Mutating a minibinder against D-alanine--poly(phosphoribitol) ligase subunit 2

The target is D-alanine--poly(phosphoribitol) ligase subunit 2 from Actinomycetes.

Target sequence: MTDQHERTIEEITRFLTDALRRPIGPDDDYFALGLVDSLFALELVTYVEERFSLTVEVEDLDLDSFRTAHRLTAFVLGKTGSDEPTRIHADDH

Starting binder, the initial template: PSREEAVALLVRLAARYAERHGIDDAEEALRVFLREVGFPPADIDRLMPEVIEAYYREYGPPPQ

The predicted pose of the binder on its target:
């Protein structure tokens, strides 16, 4: 659990640091810092859909979810983690 | 990710938003959706010609 979180936030932070050409800490709000325009948020969505094999729903698009690496990581783990629990209630046979 | 990929994603999500909310007009759907995501009005106005064309490319042009 914790190892997956650390690997995911490291990967996202590395992507952001490379894309923005400066160090990005996990809680840096790159929208408030003026580092990106609004369209970059959608590039982030495209990136996470491809990299982590997930689908972003309309209800998932919340500016707060994409404004820091920490929140984007939490979003990604929430989406990928919710795919696992089916085996728990398939045991009634 | 290119600008075109980002615009295509935006259009797909806006169309889904429009379906869920019963919005028939493409420009209204795009504008309301972009406001919901958090785009400033000036950015929405700047992007509208491009995103409306991409909408037609994905879902077909309006009748001539």
């Amino acid at each position: 659990m914790t190892d997956q979180h650390e690997r995911t936030i490291e990967e996202i932070t590395r992507f952001l640091t490379d894309a923005l050409r400066r160090p990005i800490g996990p809680d840096d709000d790159y929208f408030a810092l003026g580092l990106v325009d609004s369209l970059f948020a959608l590039e982030l969505v495209t990136y996470v859909e491809e990299r982590f094999s997930l689908t972003v729903e309309v209800e998932d698009l919340d500016l707060d979810s994409f404004r820091t690496a920490h929140r984007l990581t939490a979003f990604v783990l929430g989406k990928t983690g919710s795919d696992e629990p089916t085996r728990i209630h398939a045991d009634d046979h | 990710p290119s600008r075109e990929e980002a615009v295509a994603l935006l259009v797909r999500l806006a169309a889904r938003y429009a379906e869920r909310h019963g919005i028939d007009d493409a420009e209204e759907a795009l504008r309301v959706f972009l406001r919901e995501v958090g785009f400033p009005p000036a950015d929405i106005d700047r992007l509208m010609p491009e995103v409306i064309e991409a909408y037609y490319r994905e879902y077909g042009p309006p009748p001539q």

Every structure described here, and every gain or loss, is a computational estimate rather than a measurement.

The first variant combines L13F, V37Y and F39R. In the template, binder Leu13 rests against target Val58 and Leu61, binder Val37 against target Leu61, and binder Phe39, in a loop, against target Ser38 and Leu42. The variant comes out behind in the prediction, with no reliable placement on the target. Putting charged arginine beside a leucine is a plausible cause, though the two new rings could also crowd the interface.

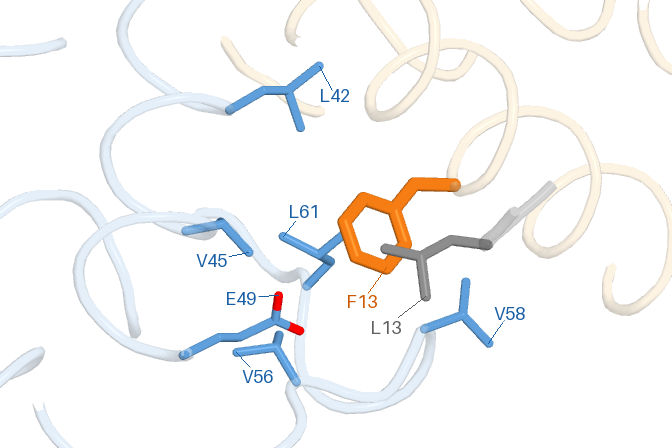
L13F near target Val56, Val58 and Leu61, with the old side chain in gray, the new one in orange and target residues in blue. In every panel, a dashed line is a polar contact in that particular model; the text goes by what most predictions agree on, which may be fewer bonds.

L13K, F33I and D43S alter binder Leu13 and Phe33, which both touch target Val58 and Leu61, and binder Asp43, which hydrogen-bonds to target Ser38. The prediction puts this variant behind. Its binding arrangement is uncertain, but lysine and the smaller isoleucine probably cover that nonpolar patch poorly.

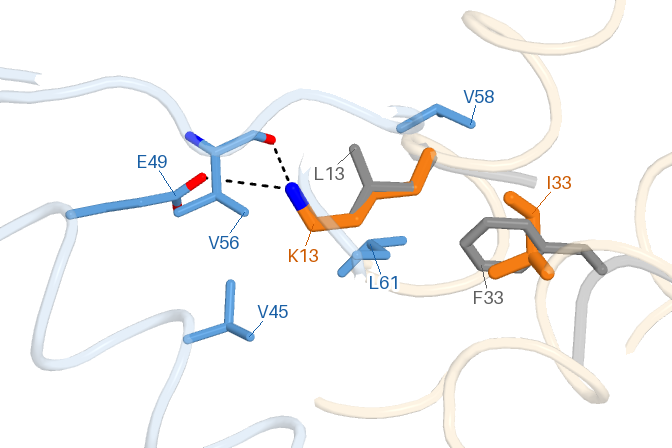
L13K and F33I near target Val56, Val58 and Leu61.

L13E with F33I again changes the binder side chains covering target Val58 and Leu61. This pair also falls behind, without a dependable docked structure. Neither charge has helped at position 13, which fits the cost of burying a charge, although F33I could account for both losses.

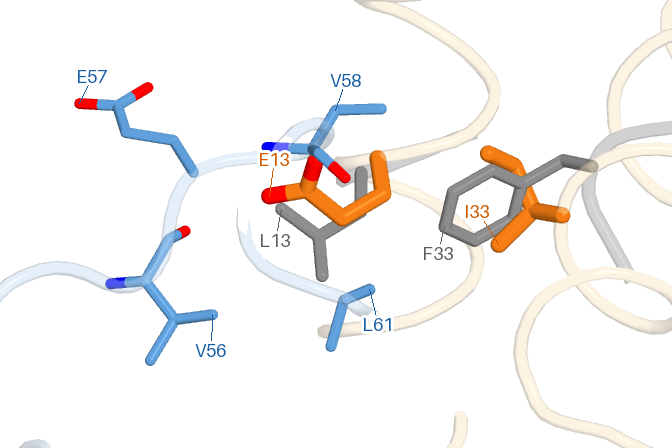
L13E and F33I, overlaid on the template's pose, near target Val58 and Leu61.

D43Q alone replaces the aspartate in the binder's third helix that hydrogen-bonds to target Ser38. It comes out behind, and the binder has no clear position. Glutamine can also form hydrogen bonds, so aspartate's shorter reach or negative charge seems to matter.

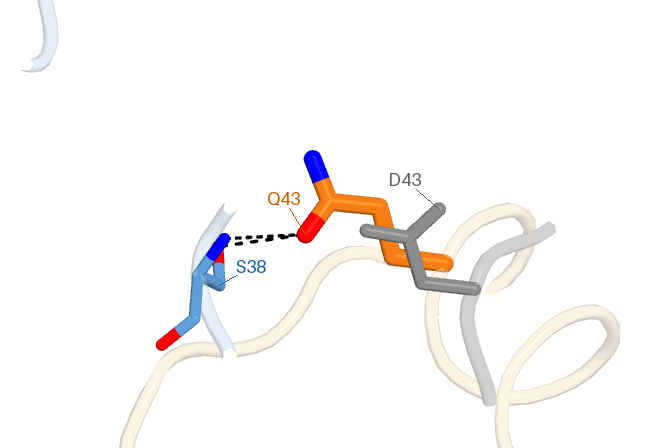
D43Q beside target Ser38.

Next come L13K, F39T and P40S. Binder Leu13 covers target Val58 and Leu61, Phe39 meets target Ser38 and Leu42, and Pro40 just grazes that serine. The template stays ahead. The variant cannot be placed with confidence, perhaps because large hydrophobic side chains give way to polar ones.

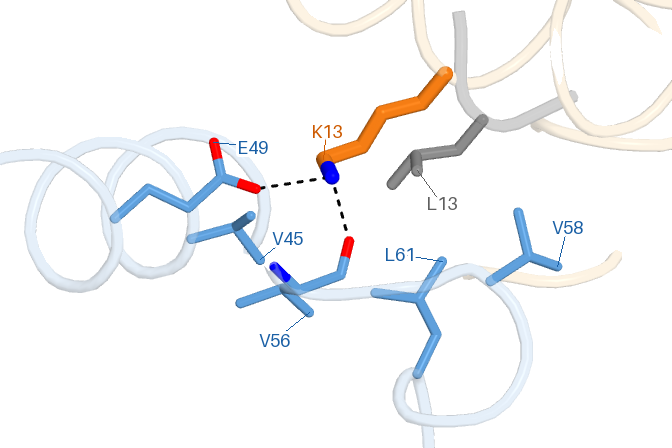
L13K near target Glu49, Val58 and Leu61.

A6G and L47N change binder Ala6, which lies against target Leu42, and Leu47, which has no lasting target contact. The variant comes out ahead in the prediction and becomes the template. Binder Gly6 only brushes target Leu42, Glu43 and Thr46, Asn47 settles against target Leu39, and Phe33 loses touch with target Val58. The new contact may help, or removing a methyl group may let the first helix sit more comfortably.

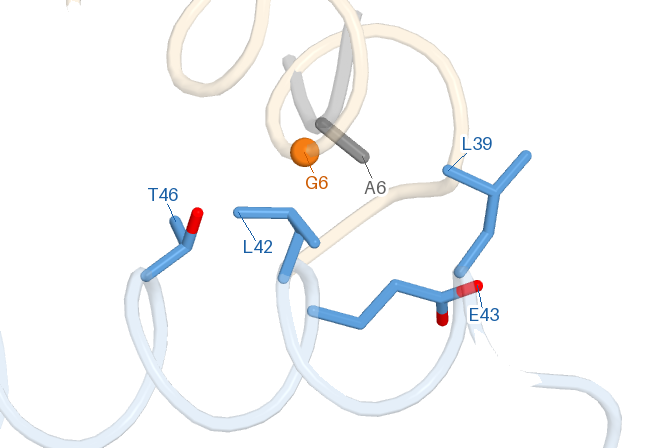
A6G near target Leu42, Glu43 and Thr46.

L9A, R20Q and F33Y follow. Binder Leu9 touches target Leu42 and Val45, Arg20 forms a salt bridge with target Glu59, and Phe33 contacts target Leu61. This combination moves ahead, and all three mutations are kept. Binder Ala9 and Gln20 make only faint contact, while Tyr33 lies against target Val58 and Leu61 and hydrogen-bonds to the Val58 backbone. Tyrosine keeps the ring and adds a hydroxyl, an appealing explanation, though it is not tested alone.

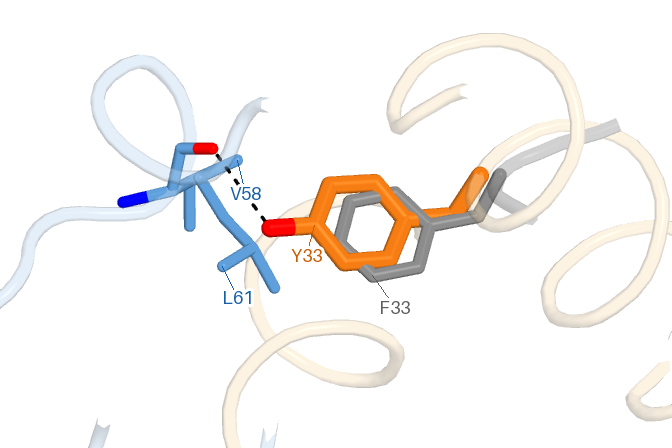
F33Y beside target Val58 and Leu61.

R3Q and E5K replace binder Arg3, salt-bridged to target Asp37, and Glu5, which leans on target Thr46. The result is behind the template. Binder Lys5 gains a salt bridge to target Glu50, and Asp43 a hydrogen bond to the target Ser38 backbone. However, binder Gln3 has no stable partner and Pro1 leaves target Phe15 and Thr46, losses that may outweigh the gains.

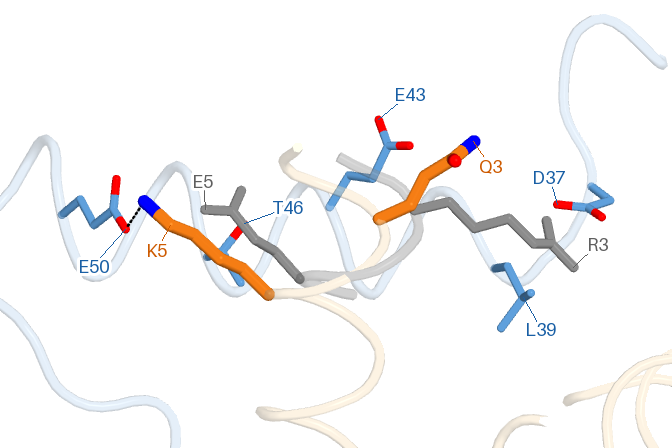
R3Q and E5K near target Asp37, Thr46 and Glu50.

R3V, L10F and F39N affect binder Arg3, paired with target Asp37, Leu10, against target Leu42, and Phe39, now among target Ser38, Leu39, Leu42 and Leu63. The variant lands far behind, with no trustworthy complex. Small, polar asparagine is probably a poor substitute for a ring among leucines, though the other mutations may contribute.

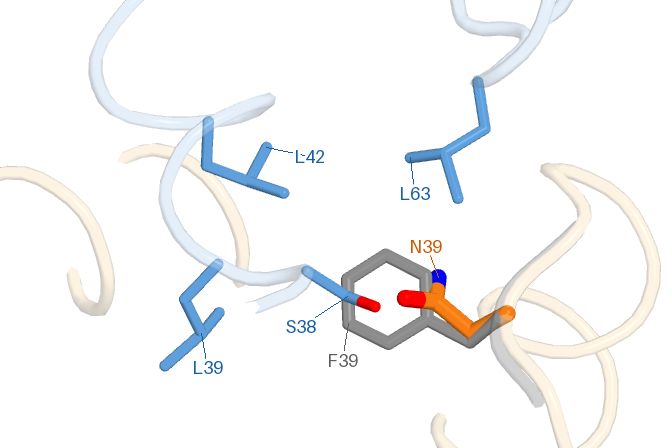
F39N, overlaid on the template's pose, near target Leu39, Leu42 and Leu63.

V32R changes a valine in the binder's second helix that makes no consistent target contact. It comes out ahead and is carried forward. The arginine finds no steady partner either. Binder Asp43 gains a hydrogen bond to the target Ser38 backbone, but the contacts do not explain how the mutation helps.

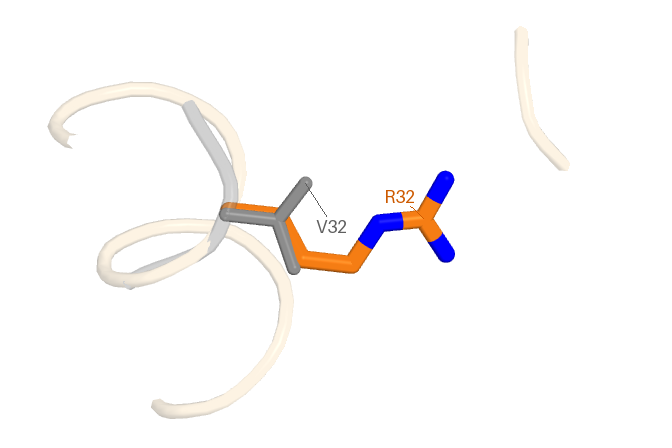
V32R, with no target residue close enough to draw.

V7I, A15G and V37S arrive together. Binder Val7 grazes target Leu39, Ala15 has no regular partner, and Val37 touches target Leu61 while sharing a backbone hydrogen bond with target Leu63. The prediction places this variant ahead, making it the template. Binder Ile7 and Gly15 lack steady contacts, while Ser37 keeps the valine's interactions and adds a hydrogen bond to the target Leu61 backbone. Binder Leu13 gains target Val56 and Phe39 gains target Leu61, although Arg3 and Asp43 lose some packing. The serine hydroxyl may be responsible, but its effect is not isolated.

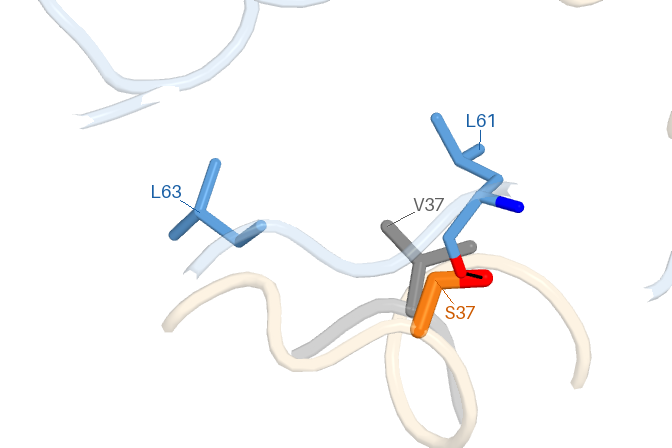
V37S beside target Leu61 and Leu63.

G6I, Y33W and S37V replace binder Gly6, which skims the target helix around Leu42, and Tyr33 and Ser37, which bond to the backbone of target Val58 and Leu61, respectively. This variant falls far behind. Binder Ile6 presses on target Leu42 and Glu43, and Trp33 and Val37 retain their packing, but the hydroxyl-mediated bonds disappear. Binder Pro1 and Glu5 also lose contacts, suggesting that isoleucine may displace the start of the first helix.

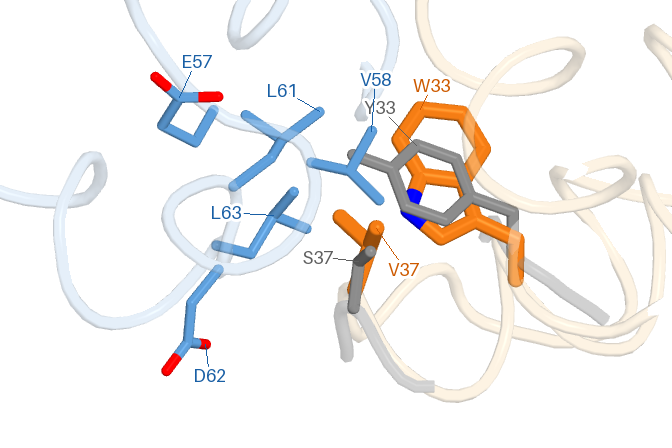
S37V and Y33W near target Val58, Leu61 and Leu63.

R12P, L13V and F39V change binder Arg12, salt-bridged to target Glu49, Leu13, lying along target Val56 to Val58, and Phe39, nestled among the target's leucines. The variant comes out far behind, its placement unresolved. Proline likely disturbs the first helix, and the valines may be too short to fill the vacated space.

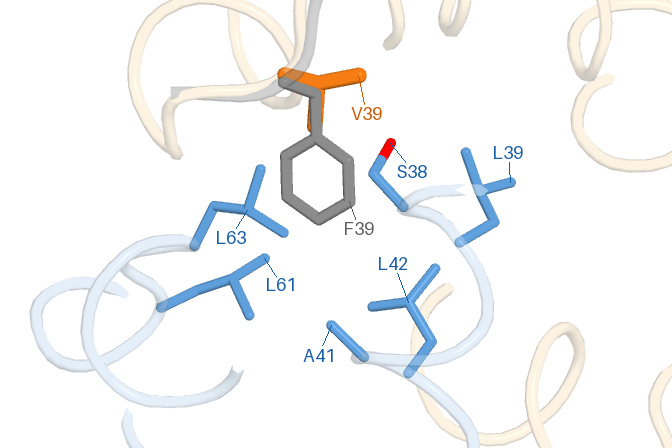
F39V, overlaid on the template's pose, near target Leu42, Leu61 and Leu63.

With R12K, R16I and D43K, the affected contacts are binder Arg12 with target Glu49, Arg16 with target Val58, and Asp43 with target Ser38. The prediction leaves it far behind and gives no convincing arrangement. Long, positive lysine cannot accept hydrogen bonds as aspartate does, and the D43Q result makes this a likely contributor.

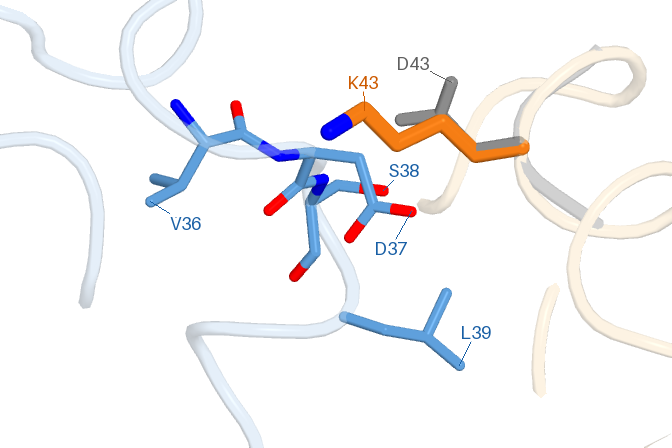
D43K, overlaid on the template's pose, near target Asp37 and Ser38.

R12L, R16P and F39M revisit the binder's salt bridge to target Glu49, its contact with target Val58 and its ring among the target's leucines. This variant trails far behind, with no reliable binding geometry. Methionine is hydrophobic but lacks the flat ring, and the missing charge at position 12 or the proline within a helix could matter as much.

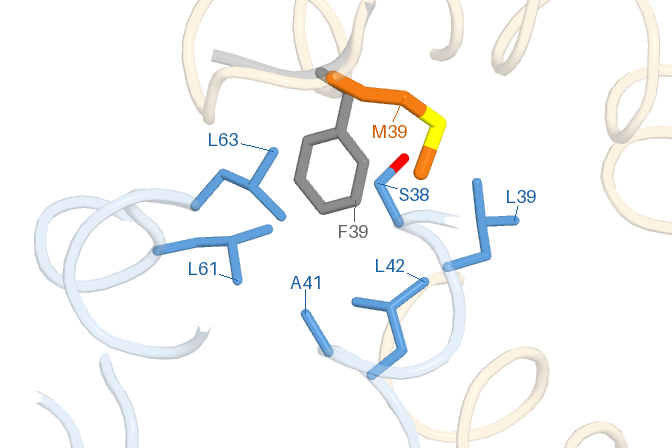
F39M, overlaid on the template's pose, near target Leu42, Leu61 and Leu63.

S2R, S37Y and R46Y replace binder Ser2, lightly touching target Glu43, Ser37, bonded to the target Leu61 backbone, and Arg46, salt-bridged to target Asp37. The variant comes out behind. Binder Arg2 rests on target Glu43 and Tyr37 spreads over target Glu59, Leu61 and Asp62, but Tyr46 hardly reaches target Asp37 and Pro1 loses contacts. The added packing apparently fails to repay the lost hydrogen bond and salt bridge.

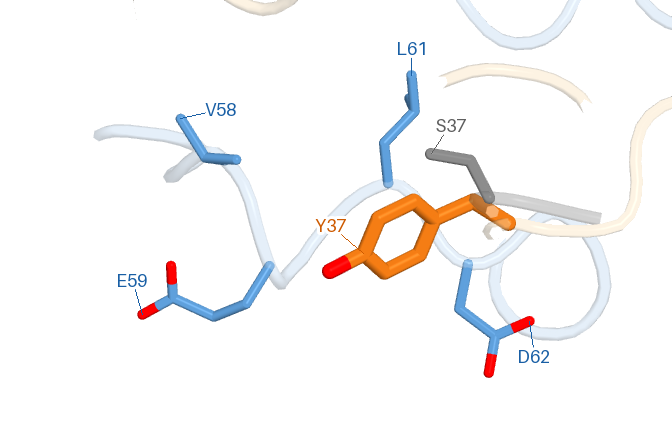
S37Y near target Glu59, Leu61 and Asp62.

Q20H, S37Y and D43T change binder Gln20, which brushes target Val58, and Ser37 and Asp43, whose side chains bond to target Leu61 and Ser38, respectively. The template remains far ahead. The variant's position is uncertain, plausibly because both polar anchors are altered at once.

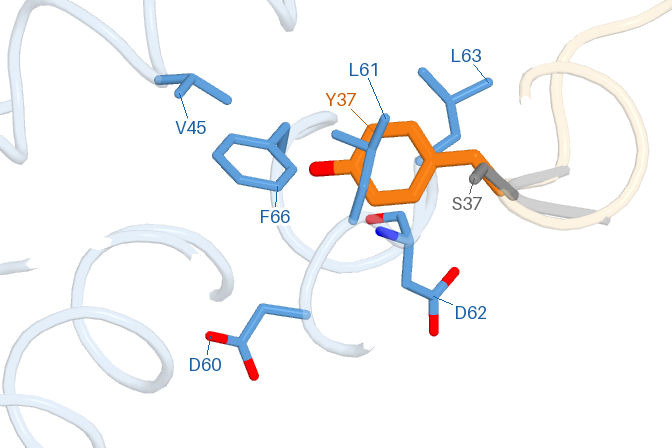
S37Y, overlaid on the template's pose, near target Leu61, Asp62 and Leu63.

E5R, L10K and R16K alter binder Glu5, which touches target Thr46 near the like-charged Glu50, Leu10, against target Leu42, and Arg16, against target Val58. The variant comes out far behind in the prediction. Binder Arg5 bridges to target Glu50, Lys10 hydrogen-bonds to target Ser38, and Lys16 keeps its contact, yet Pro1 leaves target Phe15, Thr46 and Tyr47. That loss, or holding a charged lysine against target Leu42, may cost more than the new bonds return.

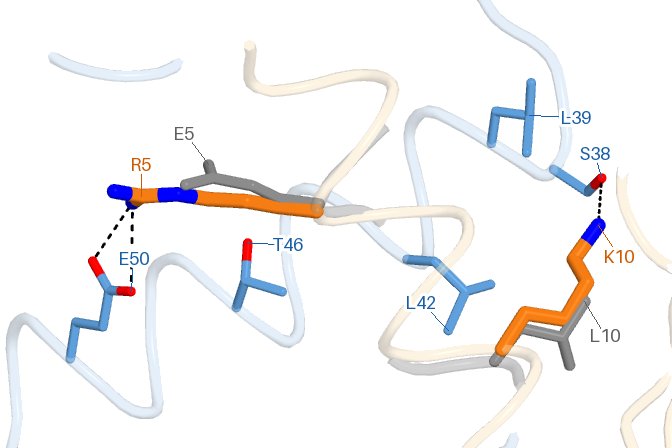
E5R and L10K near target Ser38, Leu42 and Glu50.

The best design overall carries A6G, V7I, L9A, A15G, R20Q, V32R, F33Y, V37S and L47N. It comes out far ahead of the starting binder in the prediction, with a confidently modelled interface.

Final sequence: PSREEGIAALVRLAGRYAEQHGIDDAEEALRRYLRESGFPPADIDRNMPEVIEAYYREYGPPPQ

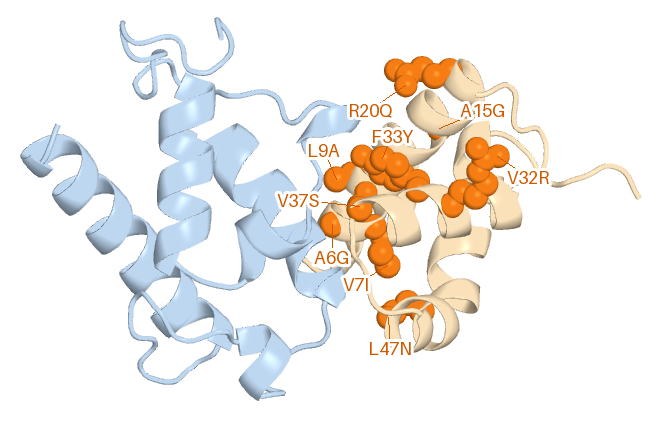
The final complex, with the target pale blue, the binder pale orange and side chains that differ from the start as orange spheres.

For this target, the predictions favor a hydrophobic center: binder Phe39 among target Leu39, Ala41, Leu42, Leu61 and Leu63, binder Leu10 on target Leu42, and binder Leu13, Tyr17 and Tyr33 around target Val58. They also favor well-placed hydrogen bonds, from the hydroxyls of binder Tyr33 and Ser37 to the target backbone, and between binder Asp43 and target Ser38. Of these positions, only Asp43 is tested by a lone mutation. At the edges, the favored design pairs binder Arg12 with target Glu49 and binder Arg46 and Asn47 with target Asp37, keeps binder positions 6 and 9 small, and seats Pro1 against target Phe15, Thr46 and Tyr47.

Judging mostly from combined mutations, the predictions disfavor charges at binder positions 10 and 13, replacing Phe39 or Asp43, a bulky ring at position 37, and prolines within the first helix. A new salt bridge at the rim does not appear to be worth disturbing the contacts already in place.